User: The target is a retroviral aspartyl protease from a Chloroflexota bacterium.

Target sequence: METFTYPIEVADLNSLRSRGIEATVNTGVFFTIAPSALLRELAIERIGTRPLQLAEGRRLEMSIGHASVTIDGRSGITILAFGDDNEPLLLGEYTLIGLALTPDPVEHRFVSLEPLPLY

Starting binder: MKKTIEVPLDDYILEFIIELDDPKKLKLLLKHYKQRAKILFAYLKRKYPNLSSEEILELIKELFQDGIEFVTIIIKKKQ

Here is the predicted structure of the unmutated complex.
């Protein structure tokens, strides 16, 4: 499956701090993994740690937190992990399904899923 | 501060118990988890059509509870 990059915005839960960043899409990770420096700049709180599986099958214990992610004008709170400062932001499936977006690796953009019924 | 929400899903209720000191943050996270439980339930049912509703709810419980100390999730049957 082809990866591509796409501009997103990451913010704290109150949107007091935000940053635009190029995200790598279609990496196979479930939770978004962001550079720790970005999350520190946004004052994202570490809420715990858990094992996460990387796209290559490696498992790492990583700190996690909550952040707001905006893609193509859609915003939503997501769970993300504190990753290596030297690695790109890897956009995870949990973030995309929360925004009702699916990647188009041929056109290097997102297509909208129809909203699921909410109770 | 401690708040509980219930999310009805098929014959089950997914109960979230969240304890935080910040009431604005608590309100935002309750809304987040309620919305995500509904979306994930539908998503995982499509992805794993051979799993029962209870099995899907156990996956959601593990997904949200592992590594997040202030969230407790209880699966209840409606009847």
């Amino acid at each position: 499956m082809e990866t591509f990059t796409y501009p997103i915005e990451v913010a704290d839960l109150n949107s007091l701090r935000s940053r635009g960043i190029e995200a790598t899409v279609n990496t196979g990770v479930f939770f978004t993994i962001a550079p720790s420096a970005l999350l520190r700049e946004l004052a994202i709180e570490r809420i715990g740690t858990r094992p996460l599986q990387l796209a290559e099958g490696r498992r790492l214990e990583m700190s996690i937190g909550h952040a707001s992610v905006t893609i193509d004008g859609r915003s939503g709170i997501t769970i993300l992990a504190f990753g290596d400062d030297n690695e790109p932001l890897l956009l995870g499936e949990y973030t995309l399904i929360g925004l009702a977006l699916t990647p188009d690796p041929v056109e290097h953009r997102f297509v909208s899923l129809e909203p699921l019924p909410l109770y | 501060m401690k708040k509980t929400i219930e999310v009805p899903l098929d014959d089950y209720i997914l109960e979230f118990i969240i304890e935080l000191d910040d009431p604005k943050k608590l309100k935002l996270l309750l809304k987040h988890y309620k919305q995500r439980a509904k979306i994930l339930f539908a998503y995982l049912k499509r992805k794993y059509p051979n799993l029962s509703s209870e099995e899907i709810l156990e996956l959601i419980k593990e997904l949200f509870q592992d590594g997040i100390e202030f969230v407790t999730i209880i699966i209840k049957k409606k009847q």

All structures and outcomes here are computed predictions about the interface, not measurements.

What do the binder edits A42Y and L63I do together?

Advisor: The variant ranks higher and becomes the current lead. Binder Ala42 has no steady contact, whereas Tyr42 reaches target Leu116, Pro117 and Tyr119. Binder Ile63, like leucine, meets target Phe30 and Phe31 and hydrogen-bonds through its backbone to target Arg50. Neither edit can be credited alone.

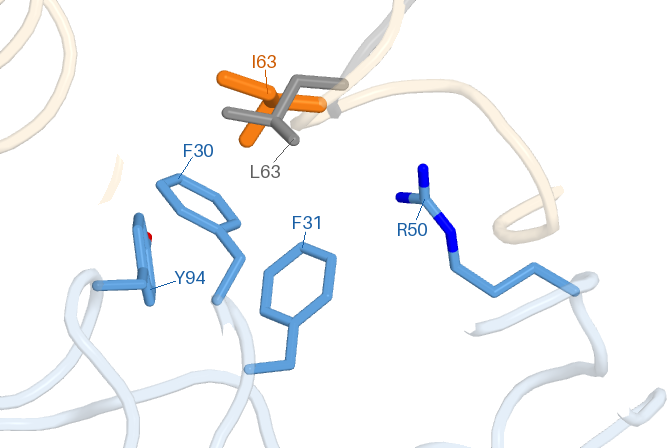
L63I, with the old side chain gray, the new one orange, and target Phe30, Phe31, Arg50 and Tyr94 blue. In every panel, a dashed line is a polar contact in that particular model; the text counts only contacts that most of the models share.

User: What about L29F with L40M?

Advisor: Predicted binding is weaker. Binder Phe29 adds contact with target Leu13, and binder Met40 with target Tyr94, but binder His32 loses its hydrogen bonds to target Ile77 and Tyr94. The new side chains may unsettle that part of the first helix.

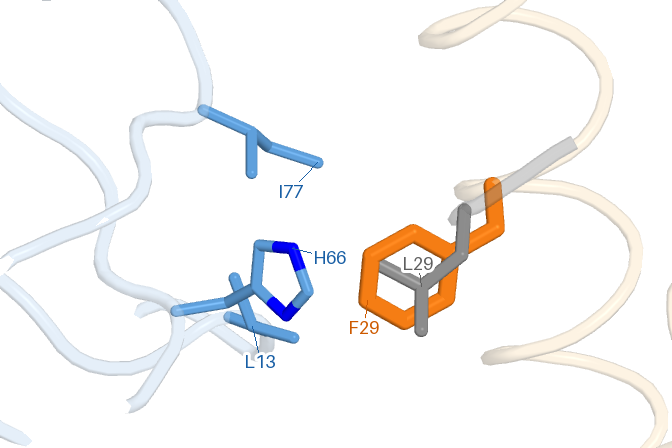
L29F beside target Leu13, His66 and Ile77.

User: And Y42I?

Advisor: It is predicted to be neutral, so tyrosine stays. Isoleucine still meets target Leu116 and Pro117 but misses Tyr119, suggesting that the ring's extra reach matters little.

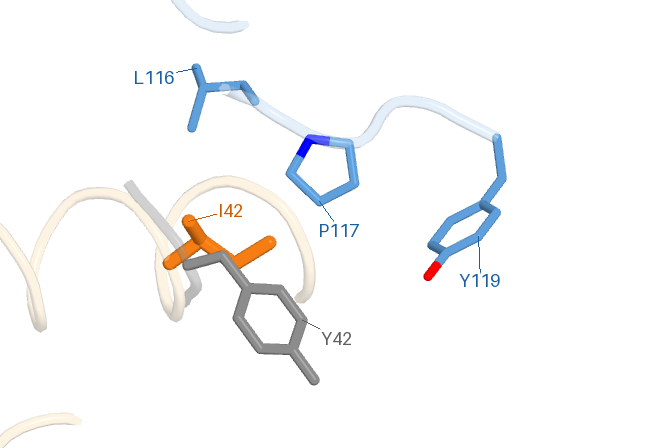
Y42I near target Leu116, Pro117 and Tyr119.

User: How does K25R fare?

Advisor: It ranks about level with the current lead and is not kept. Arginine preserves the positive charge and the salt bridge to target Glu45, while giving up lysine's contact with target Leu13.

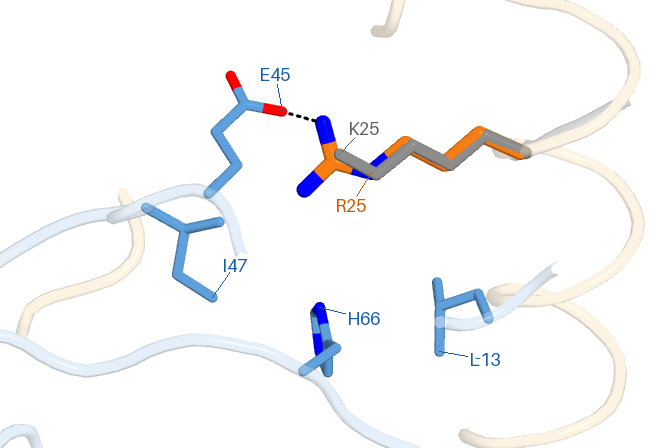
K25R with target Leu13, Glu45, Ile47 and His66.

User: What happens with H32Y?

Advisor: This variant is superior by the score and becomes the current lead. Tyrosine loses histidine's hydrogen bond to the backbone of target Ile77, but still touches that residue, hydrogen-bonds to target Tyr94 and adds contact with target His66. The larger ring plausibly covers this patch better.

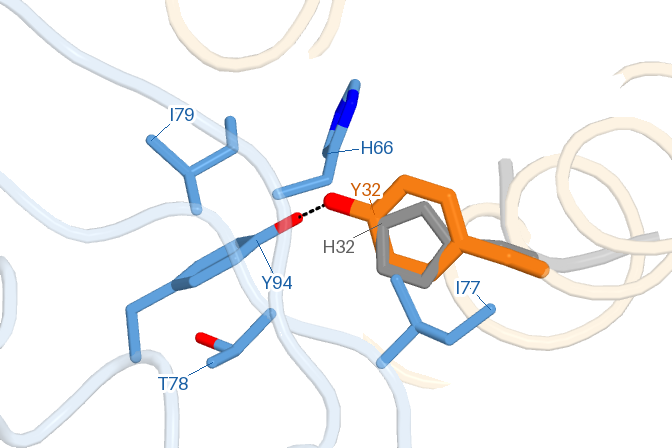
H32Y among target His66, Ile77, Thr78, Ile79 and Tyr94.

User: What does D66G do?

Advisor: Predicted binding is about unchanged, and aspartate stays. Glycine in this binder loop loses the salt bridge and packing with target Arg50 but retains the backbone hydrogen bond, so the side chain appears dispensable.

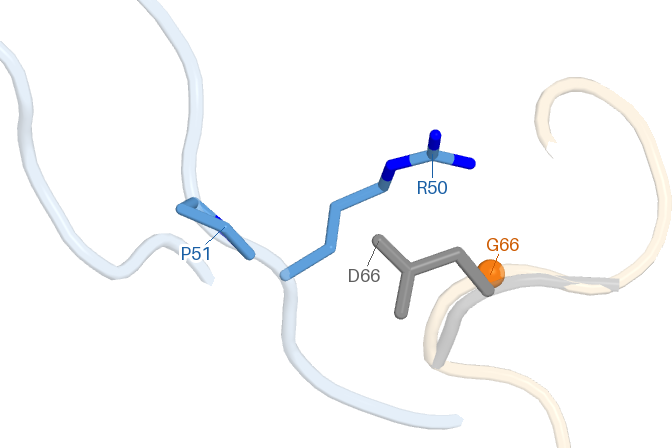
D66G next to target Arg50 and Pro51.

User: And R46L?

Advisor: The edit is predicted to be neutral and is dropped. Binder Arg46 only grazes target Leu116 and Pro117, and leucine makes no steady contact, so there seems little to lose.

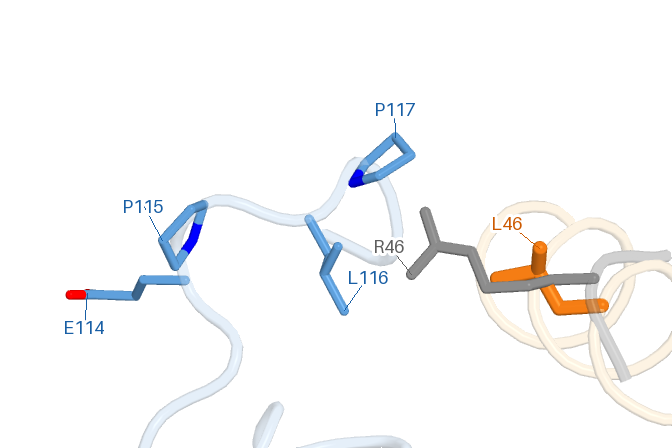
R46L near target Glu114, Pro115, Leu116 and Pro117.

User: How about K25I?

Advisor: The ranking hardly moves, so lysine remains. Isoleucine keeps contact with target Leu13 but cannot form the salt bridge to target Glu45. Together with K25R, this suggests that either interaction can be spared.

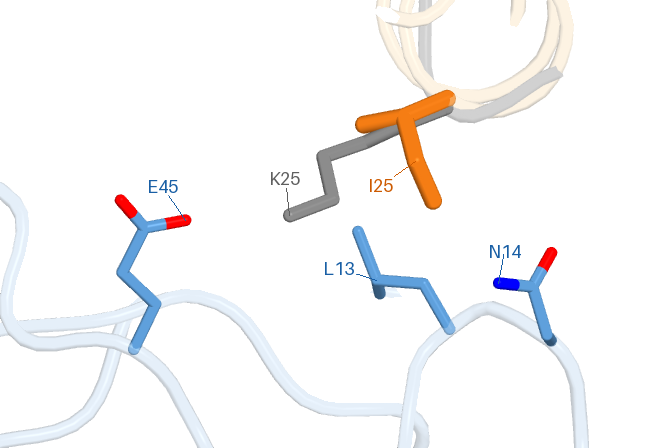
K25I beside target Leu13, Asn14 and Glu45.

User: What comes of I63T?

Advisor: It ranks lower. Ile63, on the binder's second helix, nestles against target Phe30, Phe31 and Tyr94. Threonine keeps the backbone bond to target Arg50 but no longer reaches Phe30. A smaller, polar side chain probably suits this aromatic cluster less well.

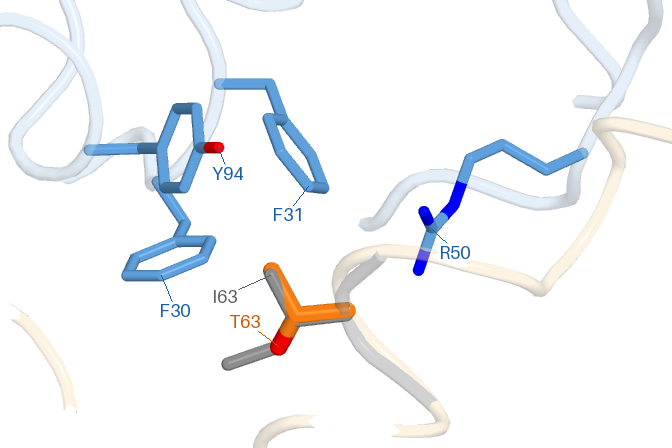
I63T with target Phe30, Phe31, Arg50 and Tyr94.

User: And Y33Q together with R46V?

Advisor: Predicted binding is far weaker, and the binder cannot be placed reliably on the target. In the current lead, binder Tyr33 just brushes target His66, as binder Arg46 does target Leu116 and Pro117, so the contacts do not explain the drop. The tolerance of R46L casts suspicion on Y33Q, but valine is also a poorer helix former than leucine.

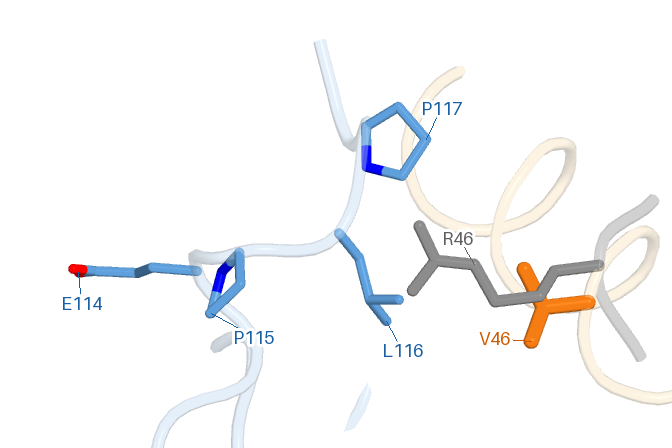
R46V with target Glu114, Pro115, Leu116 and Pro117.

User: What is the effect of L40Y?

Advisor: It is predicted to be deleterious. Tyrosine retains leucine's contact with target Tyr94, hydrogen-bonds to its backbone and reaches target Ile97. However, binder Glu62 and Asp66 lose interactions with target Arg50. Accommodating the bulky ring may shift the binder at a net cost.

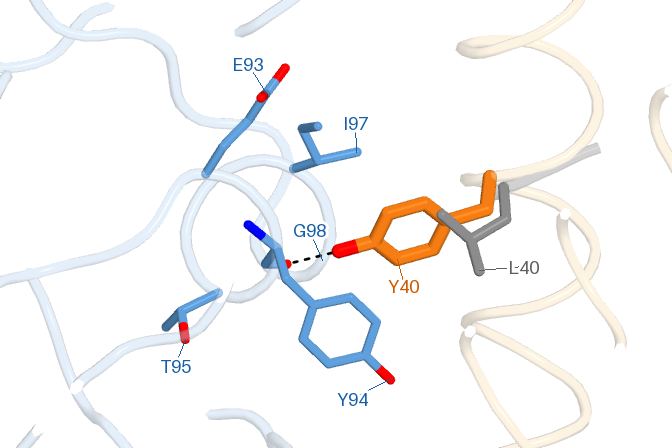
L40Y near target Glu93, Tyr94, Ile97 and Gly98.

User: What about L29N with L40M?

Advisor: The pair is about equal to the current lead by the score and is not adopted. Binder Asn29 trades leucine's packing against target Leu13 and His66 for a hydrogen bond to His66, while binder Met40 adds contact with target Ile97. The edits could each be harmless or could offset one another.

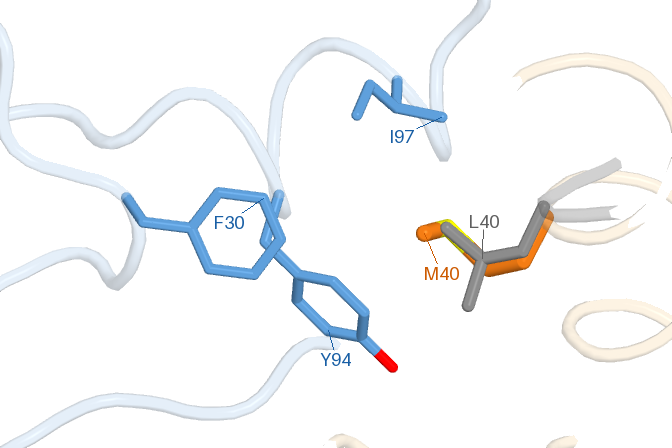
L40M beside target Phe30, Tyr94 and Ile97.

User: And Y42E?

Advisor: Predicted binding stays much the same, and tyrosine is retained. In the current lead, binder Tyr42 only skims target Leu116 and Pro117, and glutamate finds no steady partner. The position looks peripheral.

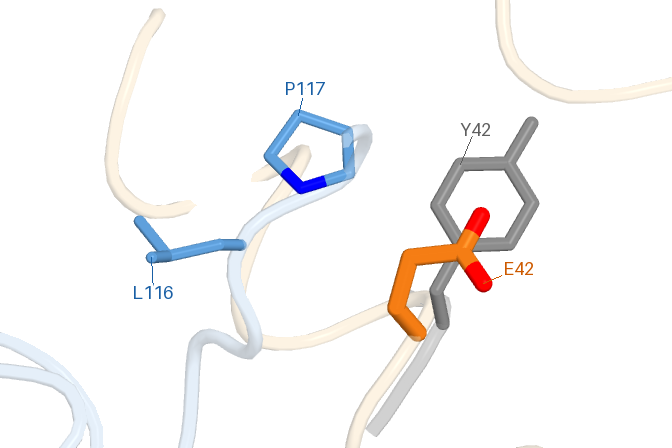
Y42E near target Leu116 and Pro117.

User: How does R36M do?

Advisor: Predicted binding is stronger, making this the current lead. Binder Arg36 hydrogen-bonds to the backbones of target Ile77 and Tyr94. Methionine gives those bonds up, keeps the packing against target Tyr94 and Gly98, and adds Ile97. This largely nonpolar surface may prefer a flexible hydrophobic chain to a charge that is costly to bury.

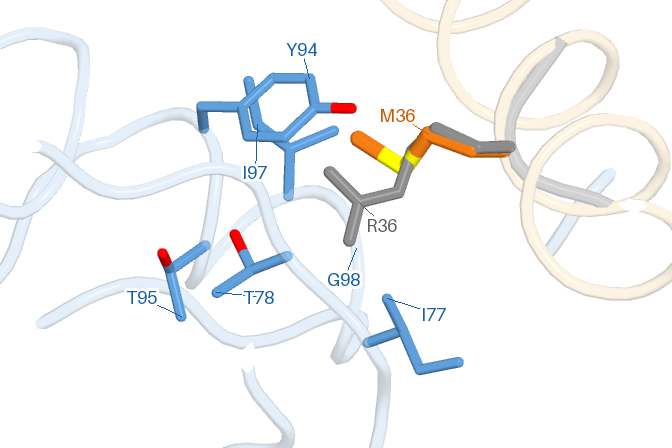
R36M among target Ile77, Tyr94, Ile97 and Gly98.

User: What do Y32F and K47Y give?

Advisor: Together they are predicted to be neutral, and neither is carried forward. Binder Phe32 stays against target Ile77 and Thr78 without the hydrogen bond to target Tyr94. Binder Tyr47 exchanges a salt bridge with target Glu93 for a glancing contact with target Leu113. The ring at binder position 32 may matter more than its hydroxyl, though the paired edit leaves that uncertain.

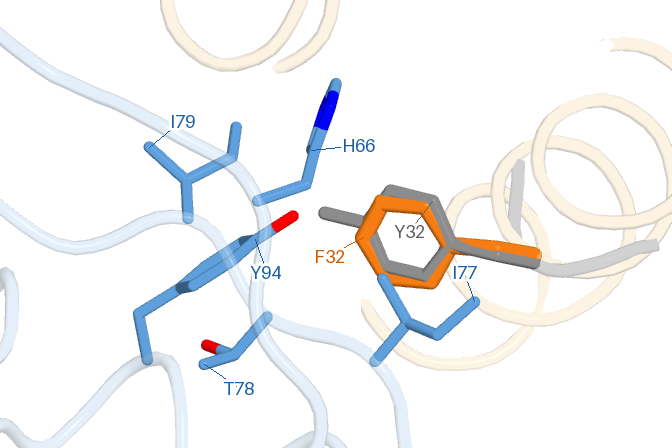
Y32F with target His66, Ile77, Thr78, Ile79 and Tyr94.

User: And F64I?

Advisor: It ranks higher and becomes the current lead. Binder Phe64 rests against target Tyr94, whereas isoleucine only lightly meets target Ile79 and Tyr94. Target His66 gains contact with binder Tyr32 and loses a hydrogen bond to binder Tyr33. These contacts offer no clear explanation, though a smaller side chain might relieve crowding.

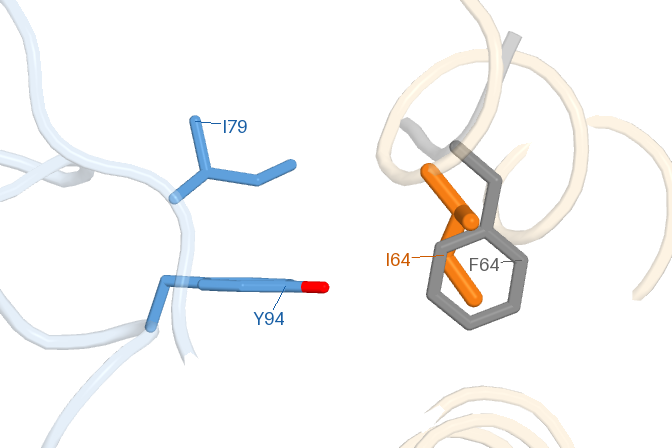
F64I beside target Ile79 and Tyr94.

User: Which design is best overall, and what does this target want from a binder?

Advisor: The best carries H32Y, R36M, A42Y, L63I and F64I, and ranks far higher than the start.

Final binder: MKKTIEVPLDDYILEFIIELDDPKKLKLLLKYYKQMAKILFYYLKRKYPNLSSEEILELIKEIIQDGIEFVTIIIKKKQ

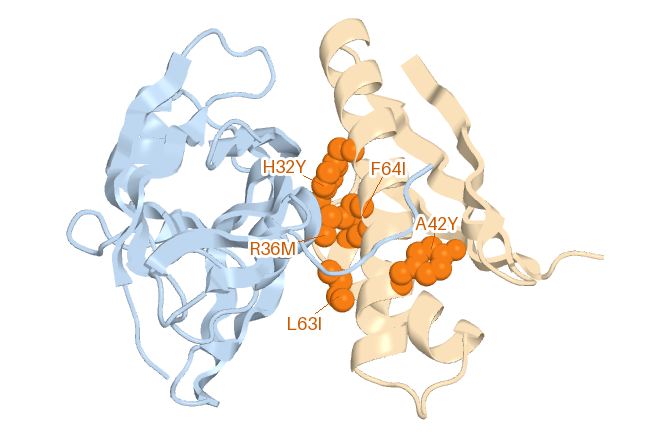
The final complex, with the target pale blue, the binder pale orange and the changed side chains as orange spheres.

The predictions favor well-fitted hydrophobic side chains around target Tyr94. On the binder's first helix, that means an aromatic ring such as Tyr32 against target His66 and Ile77, and Met36 against target Tyr94, Ile97 and Gly98. On the second, they favor nonpolar Ile63 against target Phe30 and Phe31, and isoleucine over phenylalanine at position 64.

Binder Ile39 and Tyr43 also meet target Ile97, and binder Ile68 and Phe70 meet target Ile47, though no variant tests them. Binder positions 25, 42 and 66 tolerate the replacements tried, and the salt bridges to target Glu45 and Arg50 each seem optional.

In the binder, the predictions argue against small, polar threonine at 63, bulky tyrosine at 40, L29F combined with L40M, and above all Y33Q combined with R46V.